A binder at this site had to deal with a mixed surface, where nonpolar side chains lay among charged ones and exposed backbone. Covering the first without stranding the polar groups was the chemical problem. The target was a polymerase nucleotidyl transferase domain-containing protein from the DPANN group, possibly just one domain of it, and the binder was a nanobody, numbered here sequentially.

Target: MGWREDLDRFRGLVEKEYSPEKIILFGSRARGDEFTDSDVDLLIVSEKFENMSFRERMIKMQFLWEGDELLEALCYTPDEFEKKKRQFGIVKKGVEEGIAI

Starting design: QVQLVESGGGLVQAGGSLRLSCAASGRLSSNYIMGWFRQAPGKERESVAAIYWDGDITHYADSVKGRFTISRDNSKNTVYLQMNSLKPEDTAVYYCAAKTIPRSSSSRQYDYWGQGTQVTVSS

A model of the two together, with the target as the first chain:
């Protein structure tokens, strides 16, 4: 099963459970320069992350991930996302280089 | 290395209850998720419920919310699925599975799977 199929399955589960405003693929798999063992890097934005810690959000995403690849999912509420995308760092870079999916 | 053994499946009438158990041999620590999946004939395997080993964080499929409860026994490396108000559509082979979560935000697919236990709900 290819990583794009794993991602499509995951995206469907996330959309069903979290109704995300936005899912952005970033990192090497968005650029197309990934190695076989590269992470699948995602930004996920949902109001349903309100009242969850970052750790809980990560664990909740790992419940849904069934692919062979390592998933790194950075999960934010819309308010958190707006703040983070203005700061220098991985979120801003992910917004600039990433692909909405 | 971890080995998972399911028990508790069987035949039950609609509206009834069953409790599935999954005993893990070997060491499971705070960096594991354990979960239940099910597969009915001709259908894809689907996640039913999952629990983070040390943090009491859980997840349920919409189709089972309010009817099924996942829990664990700290002293025995055992995870349970209490299934209440069973419906014929819950008929499936139920699999226990576990995966590691590294201290980072990354993890792989479920690393360990049990052999499965049949649950049949008659109307």
């Amino acid at each position: 099963m290819g990583w794009r199929e794993d991602l499509d399955r995951f995206r469907g589960l996330v959309e069903k459970e979290y109704s995300p405003e936005k899912i952005i693929l970033f990192g090497s798999r968005a650029r197309g320069d990934e190695f076989t063992d590269s992470d699948v890097d995602l930004l996920i934005v949902s109001e349903k992350f309100e009242n969850m810690s970052f750790r809980e959000r990560m664990i909740k995403m790992q419940f849904l991930w069934e692919g062979d690849e390592l998933l790194e999912a950075l999960c934010y509420t819309p308010d958190e996302f707006e703040k983070k995308k203005r700061q220098f760092g991985i979120v801003k870079k992910g917004v600039e280089e990433g692909i909405a999916i | 290395q971890v080995q998972l053994v399911e028990s508790g499946g069987g035949l039950v009438q609609a509206g009834g209850s069953l409790r599935l158990s999954c005993a893990a041999s070997g060491r499971l620590s705070s960096n594991y998720i354990m979960g239940w999946f099910r597969q009915a004939p001709g259908k894809e395997r689907e996640s039913v419920a999952a629990i983070y080993w040390d943090g009491d964080i859980t997840h349920y499929a919409d189709s089972v919310k309010g009817r099924f409860t996942i829990s664990r026994d700290n002293s025995k490396n055992t995870v349970y699925l209490q299934m209440n108000s069973l419906k014929p559509e819950d008929t499936a082979v139920y699999y226990c599975a576990a995966k590691t979560i590294p201290r980072s935000s990354s993890s792989r697919q479920y690393d360990y799977w049990g052999q499965g236990t049949q649950v049949t709900v008659s109307s």

All structures were modelled, and every verdict on binding was a prediction drawn from those models, not a measurement.

At the start, the binder's CDR2 lay across the target helix bearing Arg55, Ile59 and Phe63, with Ile33 of CDR1 and Lys99 and Ile101 of CDR3 alongside. Each variant was built on the best design so far and compared with it.

In the A50F variant, predicted binding was about as strong as in the starting design. The binder's Ala50, in CDR2, rested against target Phe63, and the new ring did the same. The extra bulk apparently fitted but added little, and alanine stayed.

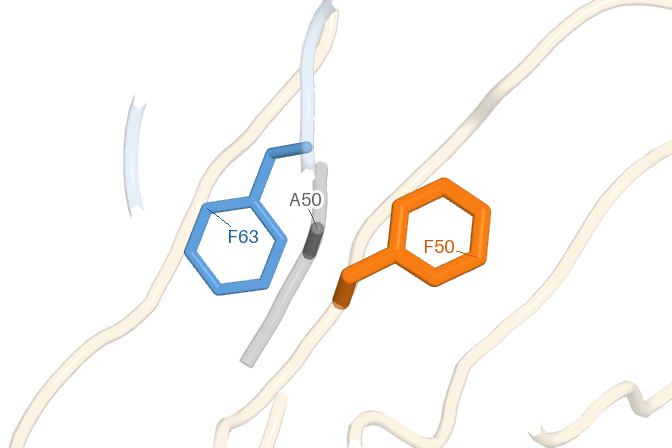
A50F beside target Phe63, with the old side chain in gray, the new one in orange and target residues in blue. Only one of the repeated predictions is pictured each time, with dashes for its possible hydrogen bonds; only those that persist from model to model count as bonds in the text.

The I57G variant was predicted to bind worse. The binder's Ile57, also in CDR2, had packed against target Glu56, Ile59, Lys60 and Phe63. Glycine gave no reliable pose, probably because it left that stretch of helix uncovered and loosened the loop.

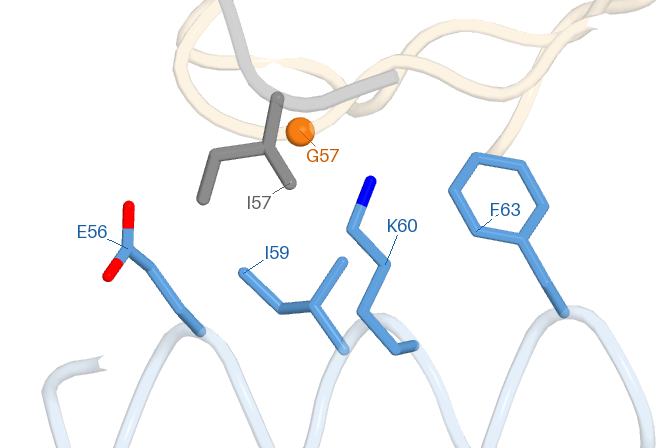
I57G with target Glu56, Ile59, Lys60 and Phe63.

With A50V, the starting design was expected to remain the better binder. Alanine's contact with target Phe63 gave way to an uncertain pose. Since phenylalanine had been tolerated, size alone was no explanation; valine's branching close to the backbone may have fitted poorly.

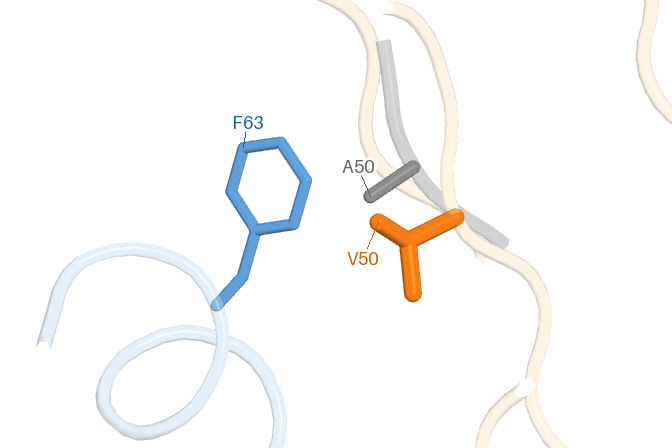
A50V next to target Phe63.

In the I57F/H59D variant, modelled binding was weaker, and no dependable pose emerged. Both original CDR2 residues had touched target Phe63. A rigid ring at 57 or a carboxylate beside that nonpolar surface could have been responsible, but the two were not separated.

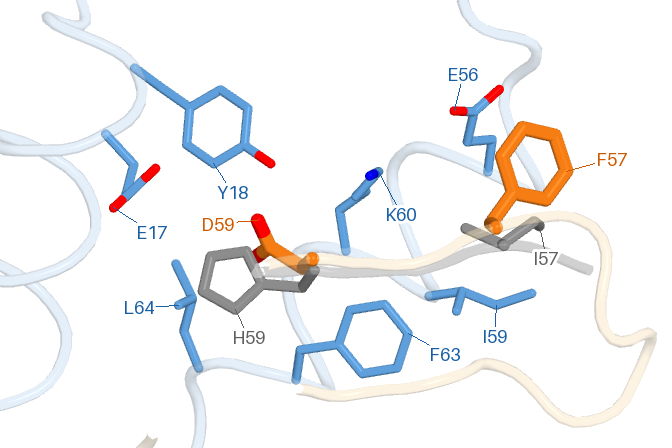
I57F/H59D laid onto the earlier pose, with target residues including Glu17, Ile59, Lys60 and Phe63.

The T58Q variant was predicted to bind about as well, though its pose was uncertain. The binder's Thr58, in CDR2, had hydrogen-bonded to target Lys60 through its backbone. Glutamine could in principle do likewise, but the model did not establish that, and threonine stayed.

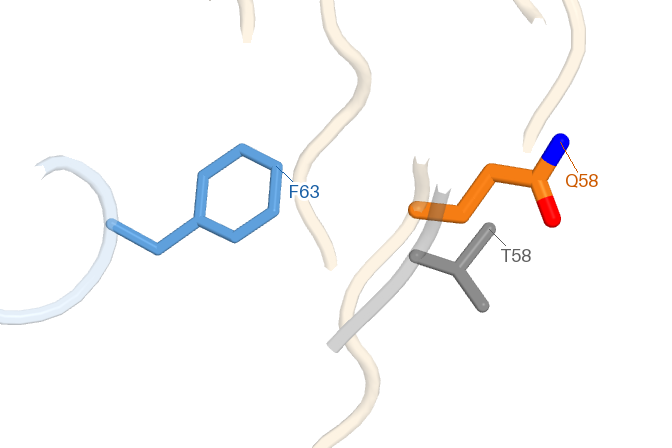
T58Q near target Phe63.

With I57D/T58N, the starting design was expected to keep its lead. Neither the packing by binder Ile57 nor the neighbouring backbone bond could be confirmed in the unsettled model. Aspartate plausibly suited a spot between target Glu56 and Phe63 poorly, although asparagine may have contributed.

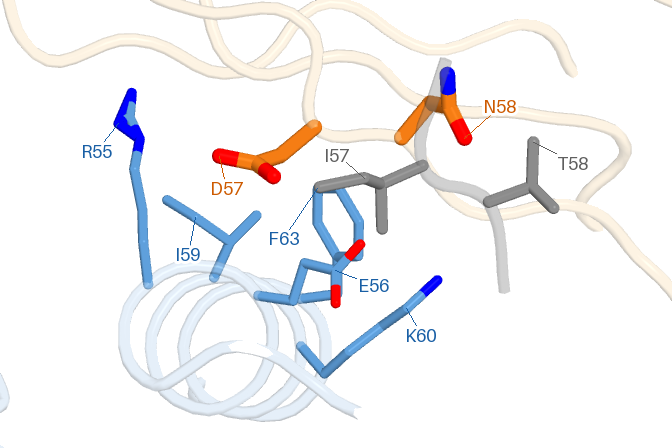
I57D/T58N with target Arg55, Glu56, Ile59, Lys60 and Phe63.

In the T100N/P102D variant, predicted binding was stronger. Neither CDR3 position held a steady target contact before or after, but the binder's adjacent Arg103 gained a salt bridge with target Asp39. The pair may have changed how the loop presented that arginine, and both replacements were carried forward.

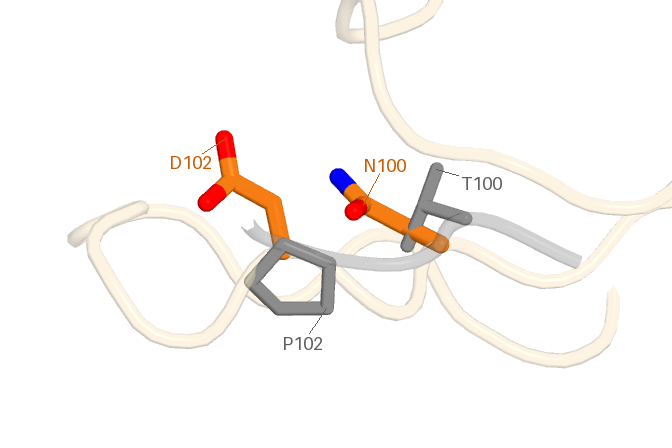
T100N/P102D, with no target residue close enough to be drawn.

The I51M/T58R variant was predicted to bind worse than this new best design. In CDR2, position 51 traded a glancing contact with target Phe63 for one with target Ile59, and position 58 lost its bond to target Lys60. The pose shifted, taking binder Ile33 off target Gln62 and Phe63, and binder Ile57 off target Ile59. New contacts, including a salt bridge from binder Glu44 to target Arg9, apparently did not compensate.

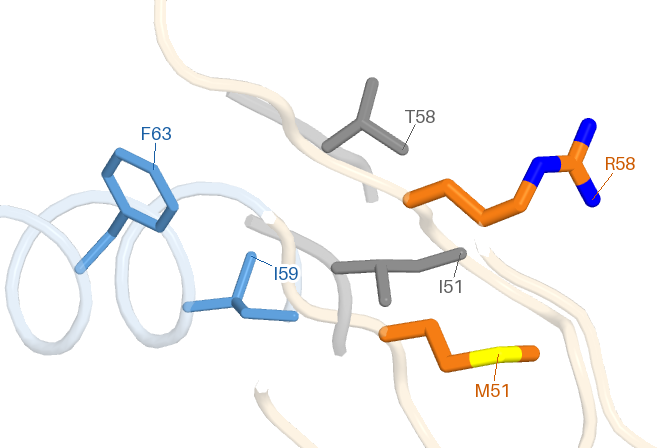
I51M/T58R with target Ile59 and Phe63.

With Y52T/K99Q, the best design so far was expected to stay far ahead. The binder's Tyr52, in CDR2, had hydrogen-bonded to target Arg55 and packed against target Ile59, while its Lys99, in CDR3, had bonded to the backbone of target Trp65. The variant had no trustworthy pose, perhaps because the shorter side chains could not reach those partners.

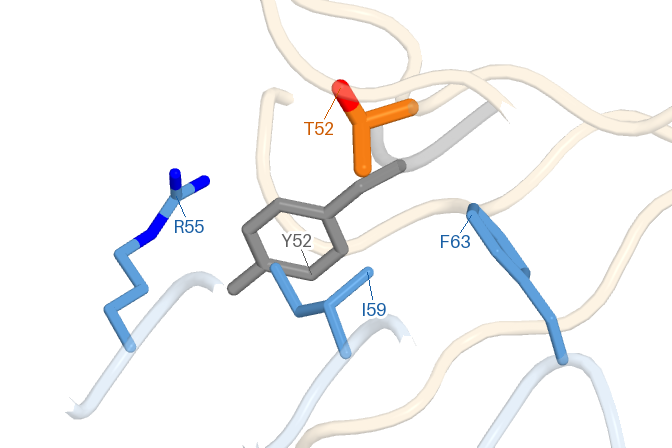
Y52T with target Arg55, Ile59 and Phe63.

In the I57T variant, computed binding was far weaker, and the binder could not be placed reliably. Threonine branches like isoleucine but is smaller and carries a hydroxyl. Together with the glycine result, this suggested that the patch around target Ile59 and Phe63 needed a substantial nonpolar side chain.

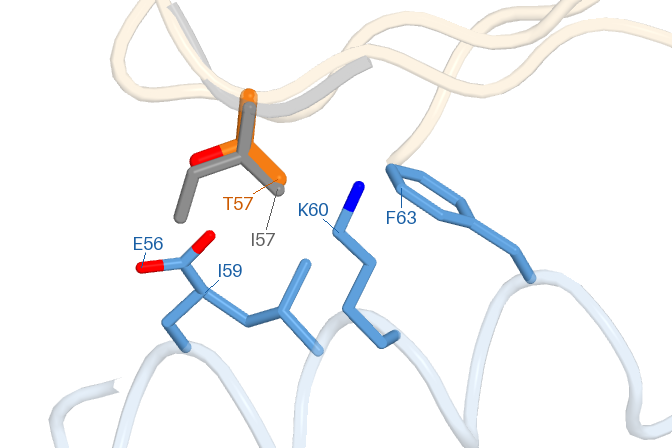
I57T laid onto the earlier pose, with target Glu56, Ile59, Lys60 and Phe63.

The I33T/H59I variant was predicted to bind far worse, again without a settled pose. The binder's Ile33 had covered target Gln62 and Phe63, and its His59 had also met Phe63. Disturbing two partners of that ring probably undid the packing, though neither replacement could be blamed alone.

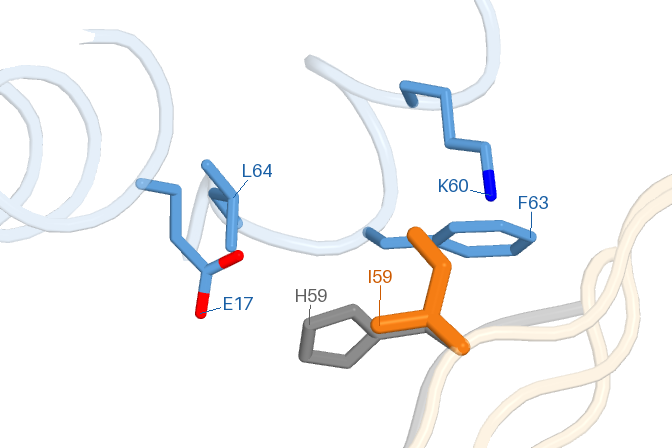
H59I laid onto the earlier pose, with target Glu17, Lys60, Phe63 and Leu64.

With S105A, the best design so far was expected to be outperformed. This CDR3 position had no steady target contact as serine or alanine, so the contacts did not explain the gain. Alanine was carried forward.

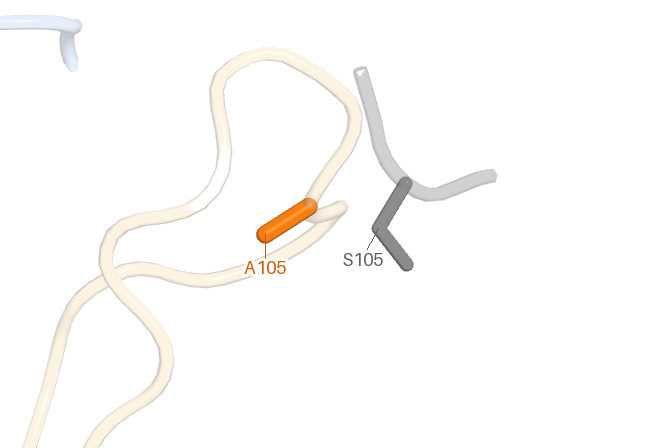
S105A, with the old binder laid onto the new pose and no target residue near enough to be drawn.

In the D54L/R103T variant, predicted binding was weaker. The binder's Asp54, in CDR2, had only brushed target Arg55, and leucine made no steady contact. Its Arg103 had formed salt bridges with target Asp39 and Glu72 and packed against Leu70, which threonine merely grazed. The binder's Lys99 also lost its bonds to the target backbone, and its Ile33 left target Gln62. Removing the positive charge was a likely cause, but was not tested alone.

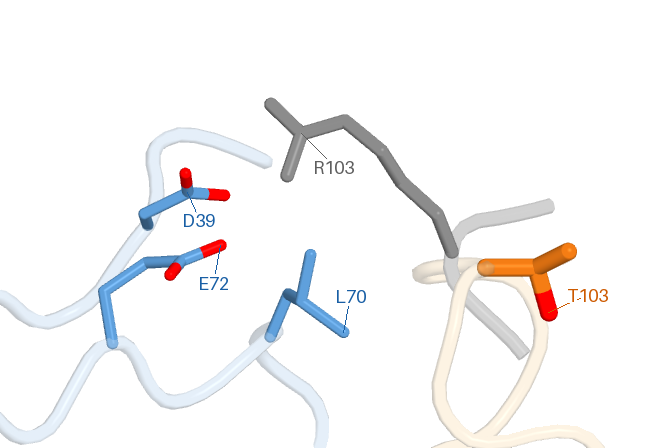
R103T with target Asp39, Leu70 and Glu72.

The I51Y variant was predicted to bind worse. Tyrosine, like isoleucine, made only marginal contact with target Phe63, while binder Tyr52 gained packing on that ring. These contacts did not account for the decline.

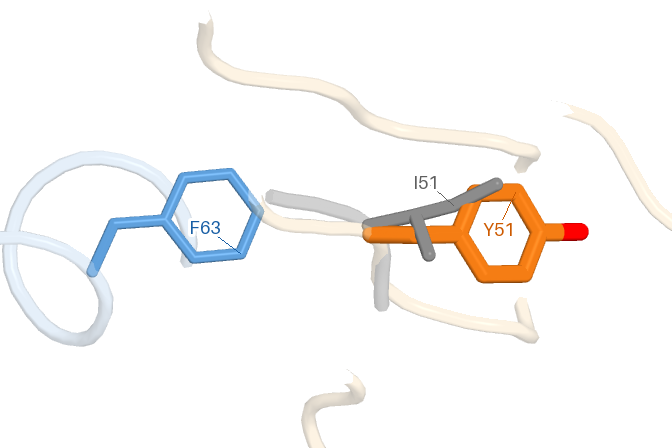
I51Y near target Phe63.

With Q109R, the best design so far was expected to be outperformed by a wide margin. The binder's Gln109, in CDR3, had hydrogen-bonded to the backbone of target Glu66 and rested on Asp68. Arginine formed salt bridges with target Asp6 and Asp68 and packed along Glu66 and Gly67, its length and charge apparently suiting this acidic patch. The binder's Arg108 gained a backbone bond with target Gly67 and packing on Glu69, and its Tyr52 settled against target Phe63. Although binder Arg103 lost its bridge to target Asp39, the replacement was carried forward.

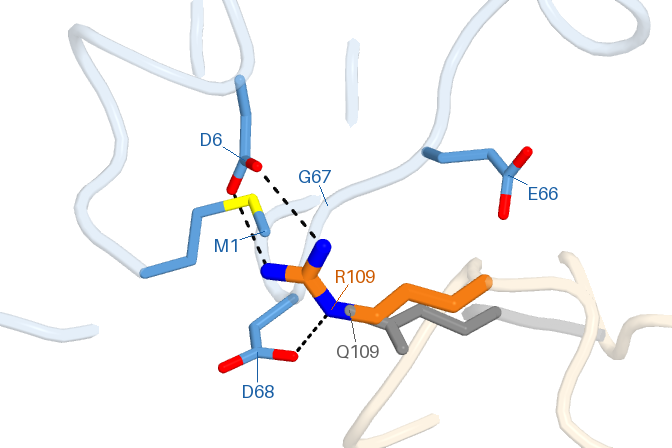
Q109R with target Met1, Asp6, Glu66, Gly67 and Asp68.

In the Y110H variant, modelled binding was far weaker. The binder's Tyr110, in CDR3, had packed against target Glu66 and bonded to it through the backbone. Histidine gave no reliable pose, suggesting that the larger ring helped seat this part of the loop.

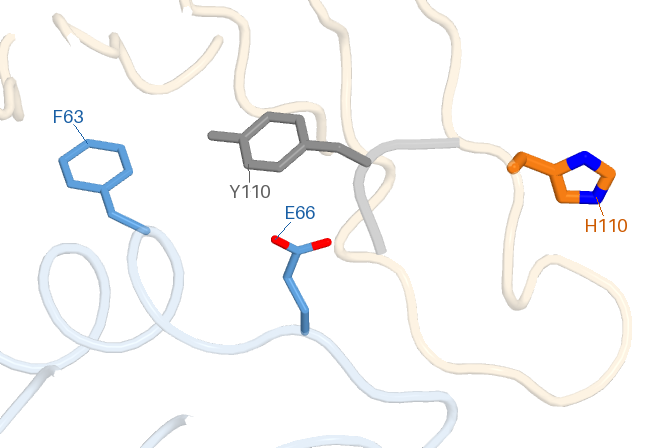
Y110H laid onto the earlier pose, with target Phe63 and Glu66.

The S106N/R109S variant was predicted to bind far worse. In CDR3, position 106 lost a faint contact with target Asp68, and Ser109 offered that residue a hydrogen bond in place of arginine's two salt bridges. The binder's Arg108 lost its bonds to the target backbone, and its Tyr52 left target Phe63. Bridges returned from binder Lys65 and Arg103 to target Glu17 and Asp39, but seemingly counted for less. This fitted the value of Arg109, although asparagine's share was unknown.

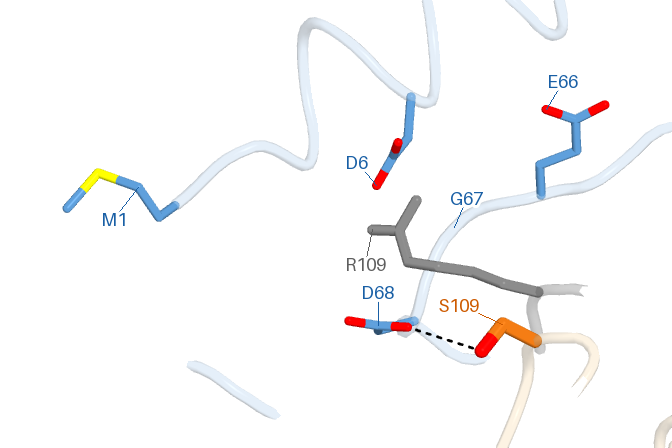
R109S with target Met1, Asp6, Glu66, Gly67 and Asp68.

With D56E/Y110A, the best design so far was expected to remain much the better binder. Position 56, in CDR2, had no steady contact either way, while Ala110 lost tyrosine's hold on target Glu66. The pose shifted, breaking the salt bridge from binder Asp54 to target Arg55 and the backbone bond from binder Arg108 to target Gly67, though binder Tyr52 regained its bond to Arg55. Given the histidine result, losing the tyrosine was the likelier cause.

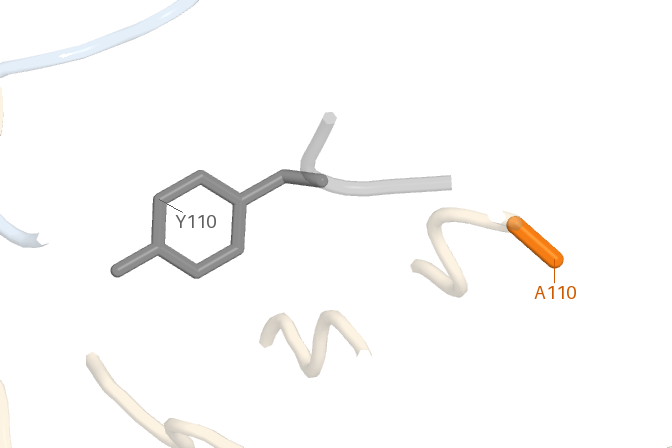
Y110A, with the old binder laid onto the new pose and no target residue within drawing range.

The best design overall carried T100N/P102D/S105A/Q109R, all in CDR3. It was predicted to bind far better than the starting design, and its interface was modelled with confidence.

Final design: QVQLVESGGGLVQAGGSLRLSCAASGRLSSNYIMGWFRQAPGKERESVAAIYWDGDITHYADSVKGRFTISRDNSKNTVYLQMNSLKPEDTAVYYCAAKNIDRSASSRRYDYWGQGTQVTVSS

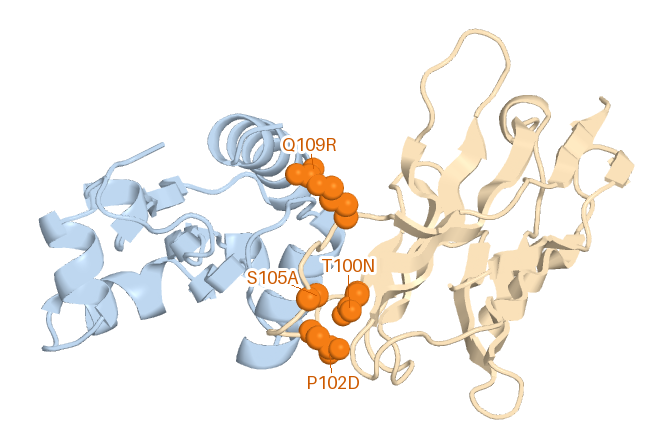
The whole final complex, with the target in pale blue, the binder in pale orange and the side chains that differ from the start as orange spheres.

The predictions favored a binder that covered the target's helix with nonpolar side chains and met its acidic patch with arginines. Around target Ile59 and Phe63, that meant isoleucine at binder position 57 and alanine, or equally phenylalanine, at 50. The binder's Ile33, Tyr52 and His59 completed the packing, and its Lys99 bonded to the target backbone, though these were only replaced in pairs. On the acidic side, the models favored binder Arg109 for target Asp6 and Asp68, with binder Tyr110 against target Glu66 and, less conclusively, binder Arg103 for target Glu72. The Asn100/Asp102 pair and Ala105 also helped the binder, without steady contacts of their own. The predictions argued against small or polar residues at binder position 57, valine at 50, tyrosine at 51, and shortening the side chains at 109 or 110.